Engineer: The target is an NYN domain-containing protein from unclassified Elusimicrobiota: MRLYIVDGSNAVRRGDYDPRFPEMDEARHEEFLDRVTRAAEPLDGGILIQIFFDGPRRETFPVDTPVQVRFAFDGDADAGILDAVRYRMQSGKGVVVVTQDRDLADQVKEEGAKVIRFSEFETRLRERRA

The starting design is a 65-residue minibinder: SEERRLILMLKMVDDLVKEYRVLRKKFGPKILEEYIEEFKKQVRILGFSEKEVEIMEKMLKKAIA

Co-folded model of the target and the binder:
Amino acid sequence: MRLYIVDGSNAVRRGDYDPRFPEMDEARHEEFLDRVTRAAEPLDGGILIQIFFDGPRRETFPVDTPVQVRFAFDGDADAGILDAVRYRMQSGKGVVVVTQDRDLADQVKEEGAKVIRFSEFETRLRERRA
Amino acid sequence: SEERRLILMLKMVDDLVKEYRVLRKKFGPKILEEYIEEFKKQVRILGFSEKEVEIMEKMLKKAIA
């Protein structure tokens, strides 16, 4: 079973982030999470998804979501994503990282993960719908 | 190796302690039970065995006591 580790804040903040309006940023994070969750529900456990967002946890734990969410406690999710790749690879299981951050992509490839862009990730979710 | 696996488990526990401390400040100590449930789901998806999850849970509880 393939795990997708998604760099969620990278996806949300590509050209749209404005620090003067943090409420807009939080709403965009929620919209992205909802979009991925809705796309993943019909797959009924055919794939595993873990989304990382920058910054400390901003919400209570969503125990019933088909998508696992993690937050960086020090503001930057890159270290947590790299560690999650290491945990997964040490278990002998495959992992695909979804990011367009070149430095992160290089680091996770060195650990043995595959990297895809967000548009490819969304295409894979759409094409796997039952 | 077994030593590398143990190091990864200790690093995971350290990350979880840091995250719990942030959540405790925001939501109070009652959040612990909900956090434990979420932690178990997250580490299982990363490929940790049930025995490893149990060990990490014990380490977490000891570290935050």
């Amino acid at each position: 079973m393939r795990l997708y580790i998604v760099d969620g804040s990278n996806a949300v903040r590509r050209g749209d982030y404005d620090p003067r309006f943090p409420e807009m940023d939080e709403a965009r994070h929620e919209e992205f999470l909802d979009r991925v969750t809705r796309a993943a529900e019909p797959l009924d456990g055919g794939i595993l998804i873990q989304i990382f967002f920058d910054g400390p946890r901003r919400e209570t734990f969503p125990v019933d979501t088909p998508v696992q969410v993690r937050f960086a406690f020090d503001g930057d999710a890159d270290a947590g994503i790299l560690d999650a790749v290491r945990y997964r690879m040490q278990s002998g299981k495959g992992v695909v990282v979804v990011t367009q951050d070149r430095d992160l992509a290089d680091q996770v490839k060195e650990e043995g993960a595959k990297v895809i862009r967000f548009s490819e990730f969304e295409t894979r979710l759409r094409e796997r719908r039952a | 190796s077994e030593e590398r696996r143990l190091i990864l488990m200790l690093k995971m526990v350290d990350d979880l302690v840091k995250e719990y401390r942030v959540l405790r400040k925001k939501f109070g100590p009652k959040i612990l039970e909900e956090y434990i449930e979420e932690f178990k789901k997250q580490v299982r998806i990363l490929g940790f065995s049930e025995k490893e999850v149990e060990i990490m849970e014990k380490m977490l509880k000891k570290a935050i006591a």

Where do they meet?

Analyst: Binder Leu8, Met12, Leu46 and Phe48 gather around Tyr87 on a target helix, and binder Lys11 forms a salt bridge with that helix's Asp83. Binder Gln42 and Ile45 lie against the target's strands, while binder Leu23, Tyr35 and Glu38 meet Phe61 in a target loop. All structures and binding effects here are computed, not measured.

Engineer: With that as the working design, what does R4T+K26R do?

Analyst: Predicted affinity is essentially unchanged, so the working design stays. Binder Thr4 loses most of arginine's contact with target Gln90. Binder Arg26 keeps lysine's hydrogen bond to the backbone of target Arg58 and adds packing there. The effects may be small or may cancel.

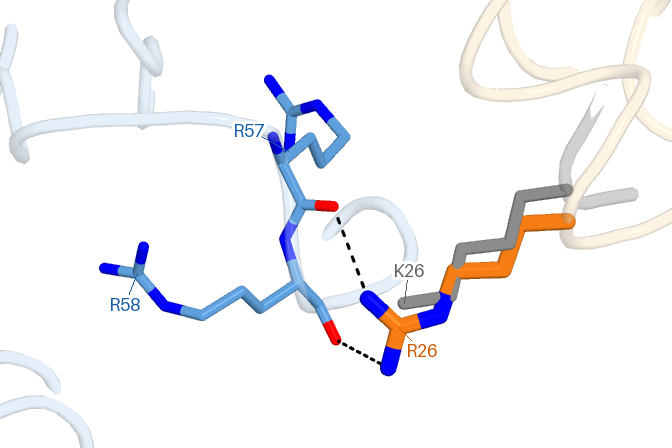
K26R beside target Arg57 and Arg58, with the old side chain gray, the new one orange and target residues blue. Here and below, any dashes link polar atoms that lie close in one sampled model; a bond that most other predictions lack is treated as absent in the text.

Engineer: What about E19Y+L46Y?

Analyst: That mutant is predicted to bind far worse, and has no reliable pose. Binder Glu19 only grazes the target, but binder Leu46 sits against target Ala84 and Tyr87, where tyrosine may be too bulky.

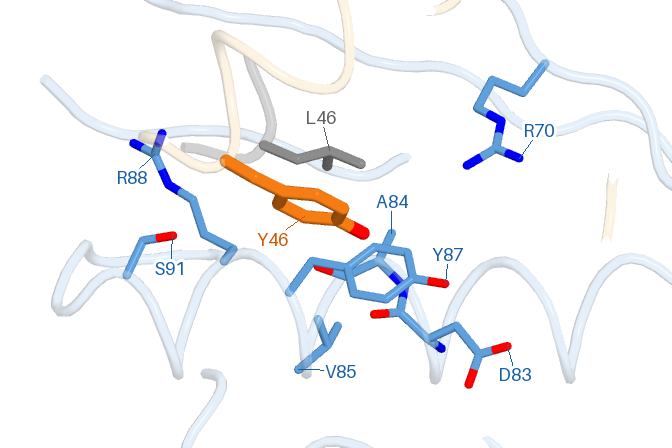
L46Y overlaid on the earlier pose, near target Ala84 and Tyr87.

Engineer: And M12R+E38K?

Analyst: Predicted affinity falls. Binder Met12 and Glu38 rest on target Tyr87 and Phe61, respectively. Their replacements cannot be placed confidently, but added positive charge may suit this arginine-rich site poorly.

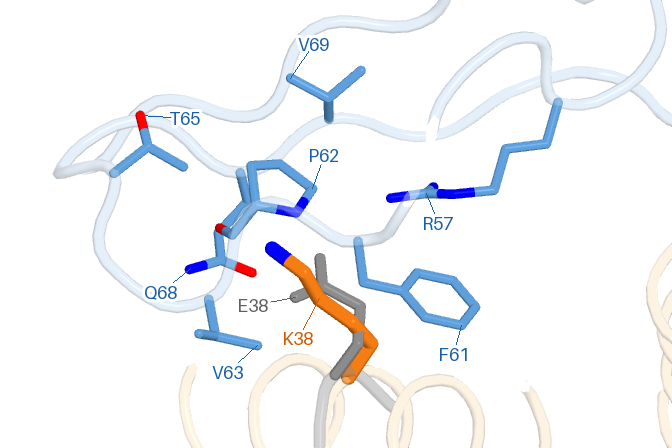
E38K overlaid on the earlier pose, near target Phe61 and Val63.

Engineer: How does K11E+L46Q fare?

Analyst: It is expected to reduce affinity. The new contacts are uncertain, though binder Glu11 would face target Asp83 with a like charge, and binder Gln46 would put a polar amide where leucine makes hydrophobic contact.

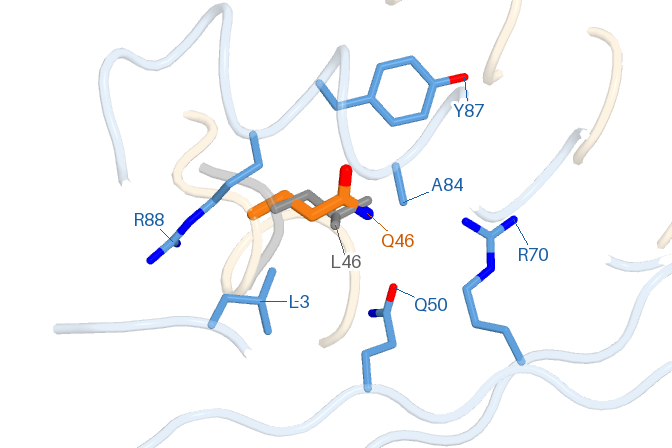
L46Q overlaid on the earlier pose, near target Ala84 and Tyr87.

Engineer: What happens with L8I+M12F?

Analyst: The mutant is predicted to bind worse. Both original binder residues touch target Tyr87, and both replacements stay hydrophobic. Shape may therefore matter, although there is no dependable pose to show how.

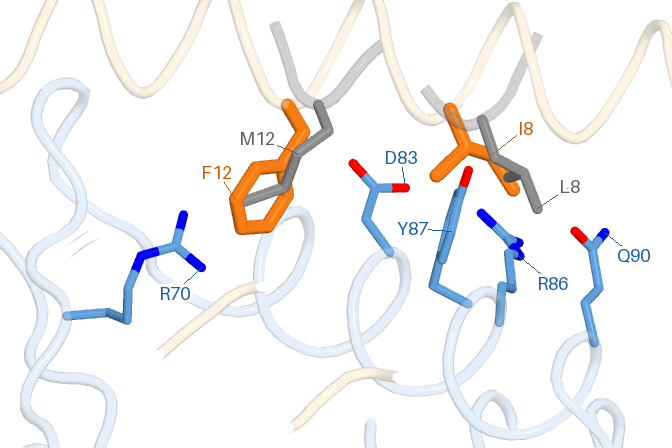
L8I+M12F with target Asp83, Tyr87 and Gln90.

Engineer: And Y35F+L46A?

Analyst: Predicted affinity falls, and the binder's placement is unclear. Its Tyr35, beside target Phe61, loses a hydroxyl, while its Leu46 loses most of the side chain that meets target Ala84 and Tyr87. Either loss could matter.

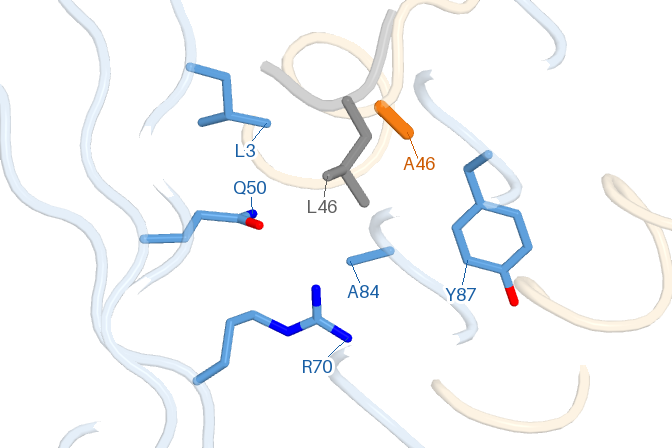
L46A with target Ala84 and Tyr87.

Engineer: What does M12P+F27Y+Q42N+S49D give?

Analyst: It is predicted to bind worse, with no trustworthy pose. Proline may disrupt the binder's first helix, and shortening binder Gln42 could cost its hydrogen bonds to target Arg70 and the Val69 backbone. Binder Phe27 and Ser49 have little or no contact to lose.

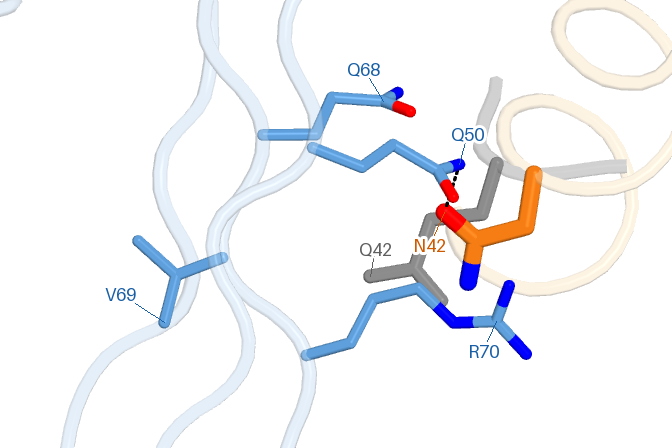
Q42N with target Val69 and Arg70.

Engineer: How about K11E+E38W?

Analyst: The pair is expected to reduce affinity. Binder Glu11 again cannot pair with target Asp83, and binder Trp38 may crowd target Phe61. The geometry is too uncertain to separate these explanations.

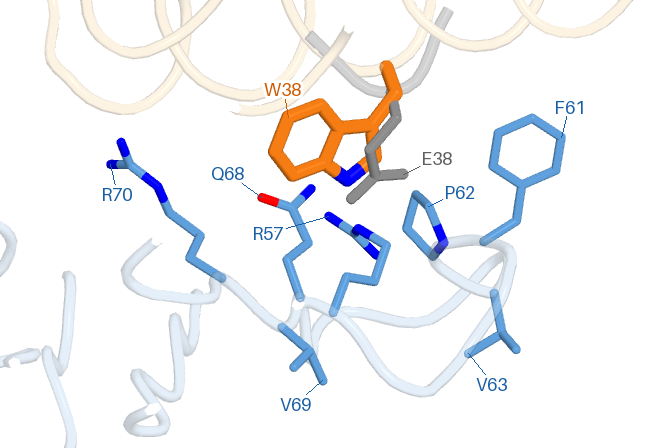
E38W with target Phe61, Pro62 and Val63.

Engineer: And R5Q+I45V+L46W+G47Y?

Analyst: Predicted affinity falls steeply. In the working design, the backbone of binder residues 45 to 47 hydrogen-bonds to target Arg88 and Ser91, and binder Arg5 also reaches that serine. No clear pose emerges for the mutant, but two large rings could obstruct this close approach.

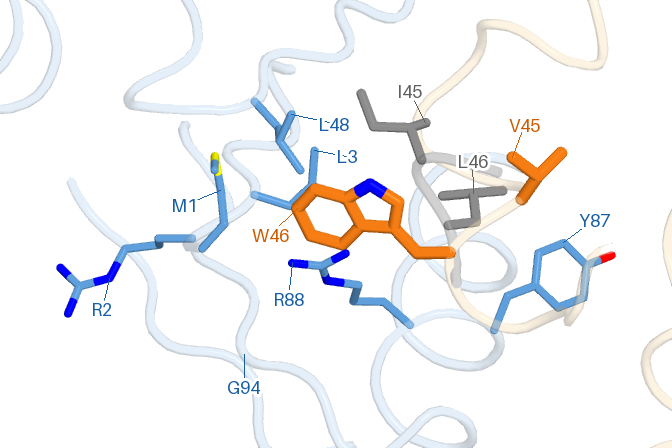
I45V+L46W overlaid on the earlier pose, near target Leu3, Tyr87 and Arg88.

Engineer: What about M12V+F27L?

Analyst: This mutant is predicted to bind worse, and its contacts are unresolved. Binder Phe27 only brushes target Glu59 and Thr60, so I suspect the loss of binder Met12 against target Tyr87, though neither mutation is isolated.

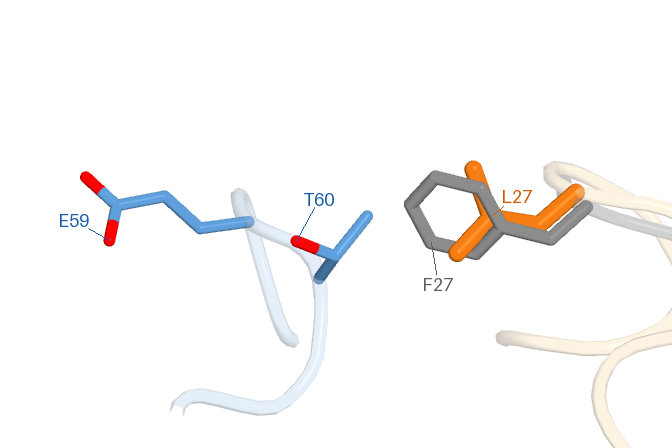
F27L overlaid on the earlier pose, near target Glu59 and Thr60.

Engineer: How does E38N+I45G fare?

Analyst: Predicted affinity rises, and this becomes the working design. Binder Asn38 still meets target Phe61. Binder Gly45 gives up isoleucine's packing against target Leu3, Leu48, Gln50 and Gln68, but keeps the backbone hydrogen bond to target Arg88.

Elsewhere, binder Glu19 gains a salt bridge to target Arg70 and contact with target Phe71, and binder Val22 reaches target Pro56. Binder Arg4 and Leu23 lose packing against target Gln90 and Arg57, respectively. Removing bulk may let the helices settle differently.

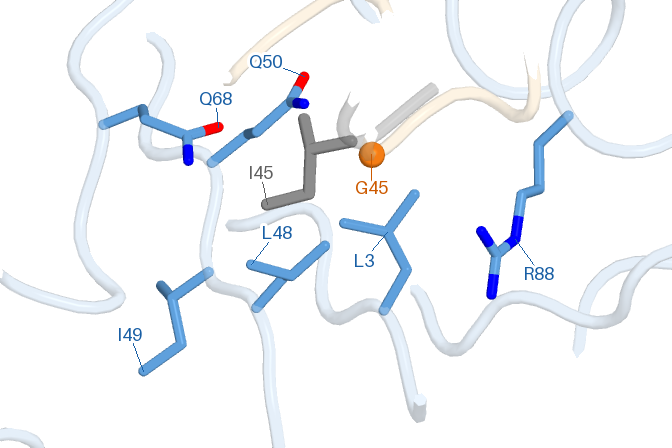
I45G with target Leu3, Leu48, Gln50, Gln68 and Arg88.

Engineer: From there, what does V22E+F48A do?

Analyst: It is expected to enhance affinity, and both mutations carry forward. Of valine's contacts with target Pro56, Phe71 and Phe73, binder Glu22 keeps only the last. Binder Ala48 still touches target Tyr87, which binder Arg5 now lies against and hydrogen-bonds to, perhaps because the smaller residue leaves room. Binder Leu8 trades target Gln90 for Asp83, and binder Leu46 loses its backbone bond to target Ser91.

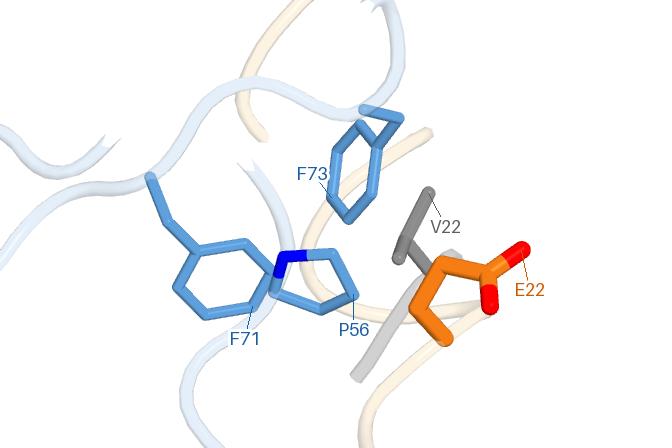
V22E with target Pro56, Phe71 and Phe73.

Engineer: And L8I+K11R+K26R+F39M?

Analyst: The mutant is predicted to bind better and becomes the working design. Binder Lys11 and Arg11 differ in reach: lysine by now only grazes target Asp83, whereas arginine forms a salt bridge, despite the nearby positive charge of target Arg86. Binder Arg26 replaces a faint contact with target Arg58 by a hydrogen bond to the target's Arg57 backbone.

Binder Ile8 keeps leucine's partners, and position 39 still has no steady contact. Binder Leu46 regains its bond to target Ser91 but leaves target Gln50. The polar gains plausibly help, though no single mutation can take the credit.

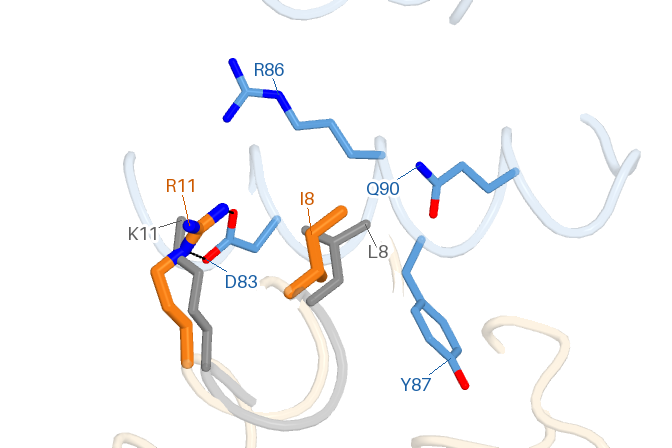
L8I+K11R with target Asp83, Arg86 and Tyr87.

Engineer: What happens with R26E+F27V+E34Q+L46R?

Analyst: Predicted affinity falls sharply, with no reliable pose. Binder Arg46 would bring charge into the hydrophobic contact with target Ala84 and Tyr87. The mutations also put at risk binder Arg26's bond to target Arg57 and binder Glu34's packing against target Phe61.

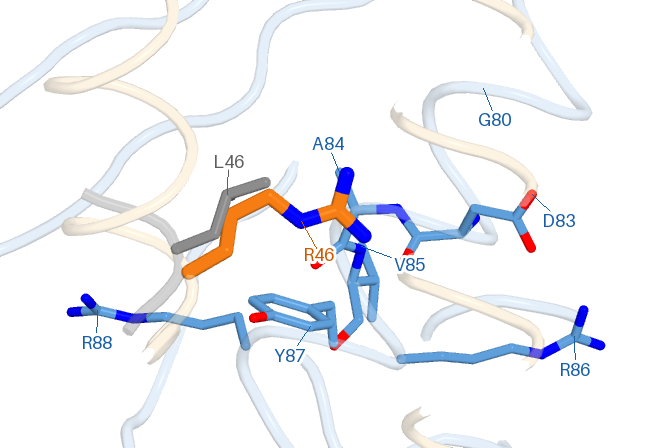
L46R overlaid on the earlier pose, near target Ala84, Tyr87 and Arg88.

Engineer: How about E22W+L46E?

Analyst: It is predicted to bind far worse. Binder Trp22 keeps target Phe73 and adds target residues 57 to 59. Binder Glu46 leaves target Ala84 and Tyr87 for the target's Gln50, a salt bridge with its Arg70 and a backbone bond with its Arg88. Meanwhile, binder Arg5 loses its hydrogen bond to target Tyr87, and binder Leu16 and Glu19 lose packing against target Arg70. The new contacts apparently cannot replace the old.

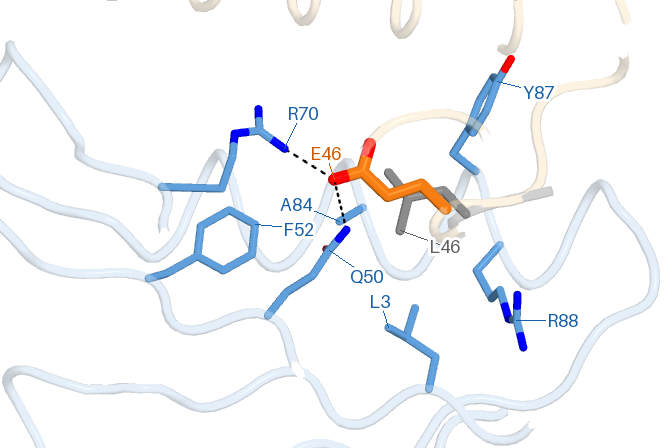
L46E with target Gln50, Arg70, Ala84 and Tyr87.

Engineer: And R4L+I31T+K41R+A48Q?

Analyst: That set is expected to reduce affinity greatly. Binder Leu4 meets target Gln90, the backbone of binder Arg41 bonds to target Gln68, and binder Gln48 adds a hydrogen bond to target Tyr87. However, binder Thr31 loses isoleucine's contact with target Phe61, binder Glu19 loses its salt bridge and packing with target Arg70, and binder Leu46 comes off target Tyr87. Those losses probably outweigh the gains.

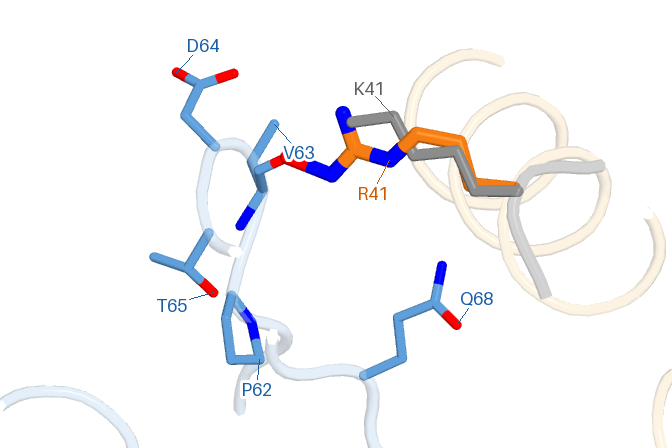
K41R with target Asp64 and Gln68.

Engineer: Which design comes out best overall?

Analyst: The one carrying L8I+K11R+V22E+K26R+E38N+F39M+I45G+F48A. It is predicted to bind far better than the start, with a confidently modelled interface. Its sequence is: SEERRLIIMLRMVDDLVKEYRELRKRFGPKILEEYIENMKKQVRGLGASEKEVEIMEKMLKKAIA

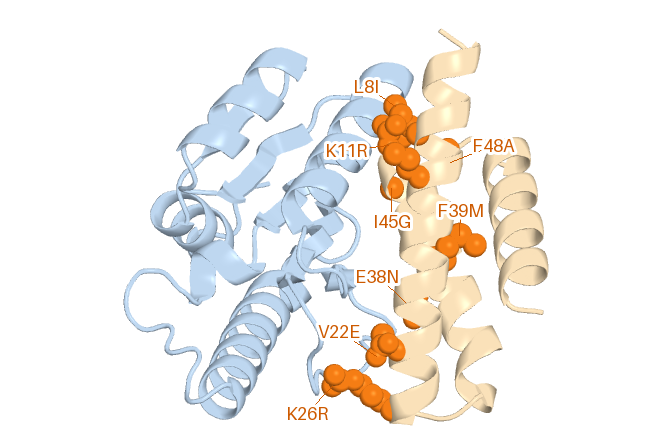
The final complex, with the target pale blue, the binder pale orange and side chains that differ from the start as orange spheres.

Engineer: So what does this target want from a binder?

Analyst: The predictions favor nonpolar side chains around target Tyr87, supplied by binder Ile8, Met9, Met12, Leu46 and Ala48, with hydrogen bonds from binder Arg5 and Glu52. Small residues at binder positions 45, 47 and 48 suit the turn whose backbone bonds to target Arg88 and Ser91. A second patch, binder Leu23, Ile31, Glu34, Tyr35 and Asn38, surrounds target Phe61. Complementary charges complete the interface: binder Arg11, Lys18 and Glu19 pair with target Asp83, Asp74 and Arg70, respectively.

The predictions argue against an acid at binder position 11 and against replacing binder Met12 or Leu46, especially with an aromatic or charged residue at 46, although those mutations always come with others. They also disfavor gaining contacts at the expense of the existing ones with target Tyr87, Arg70 and Phe61.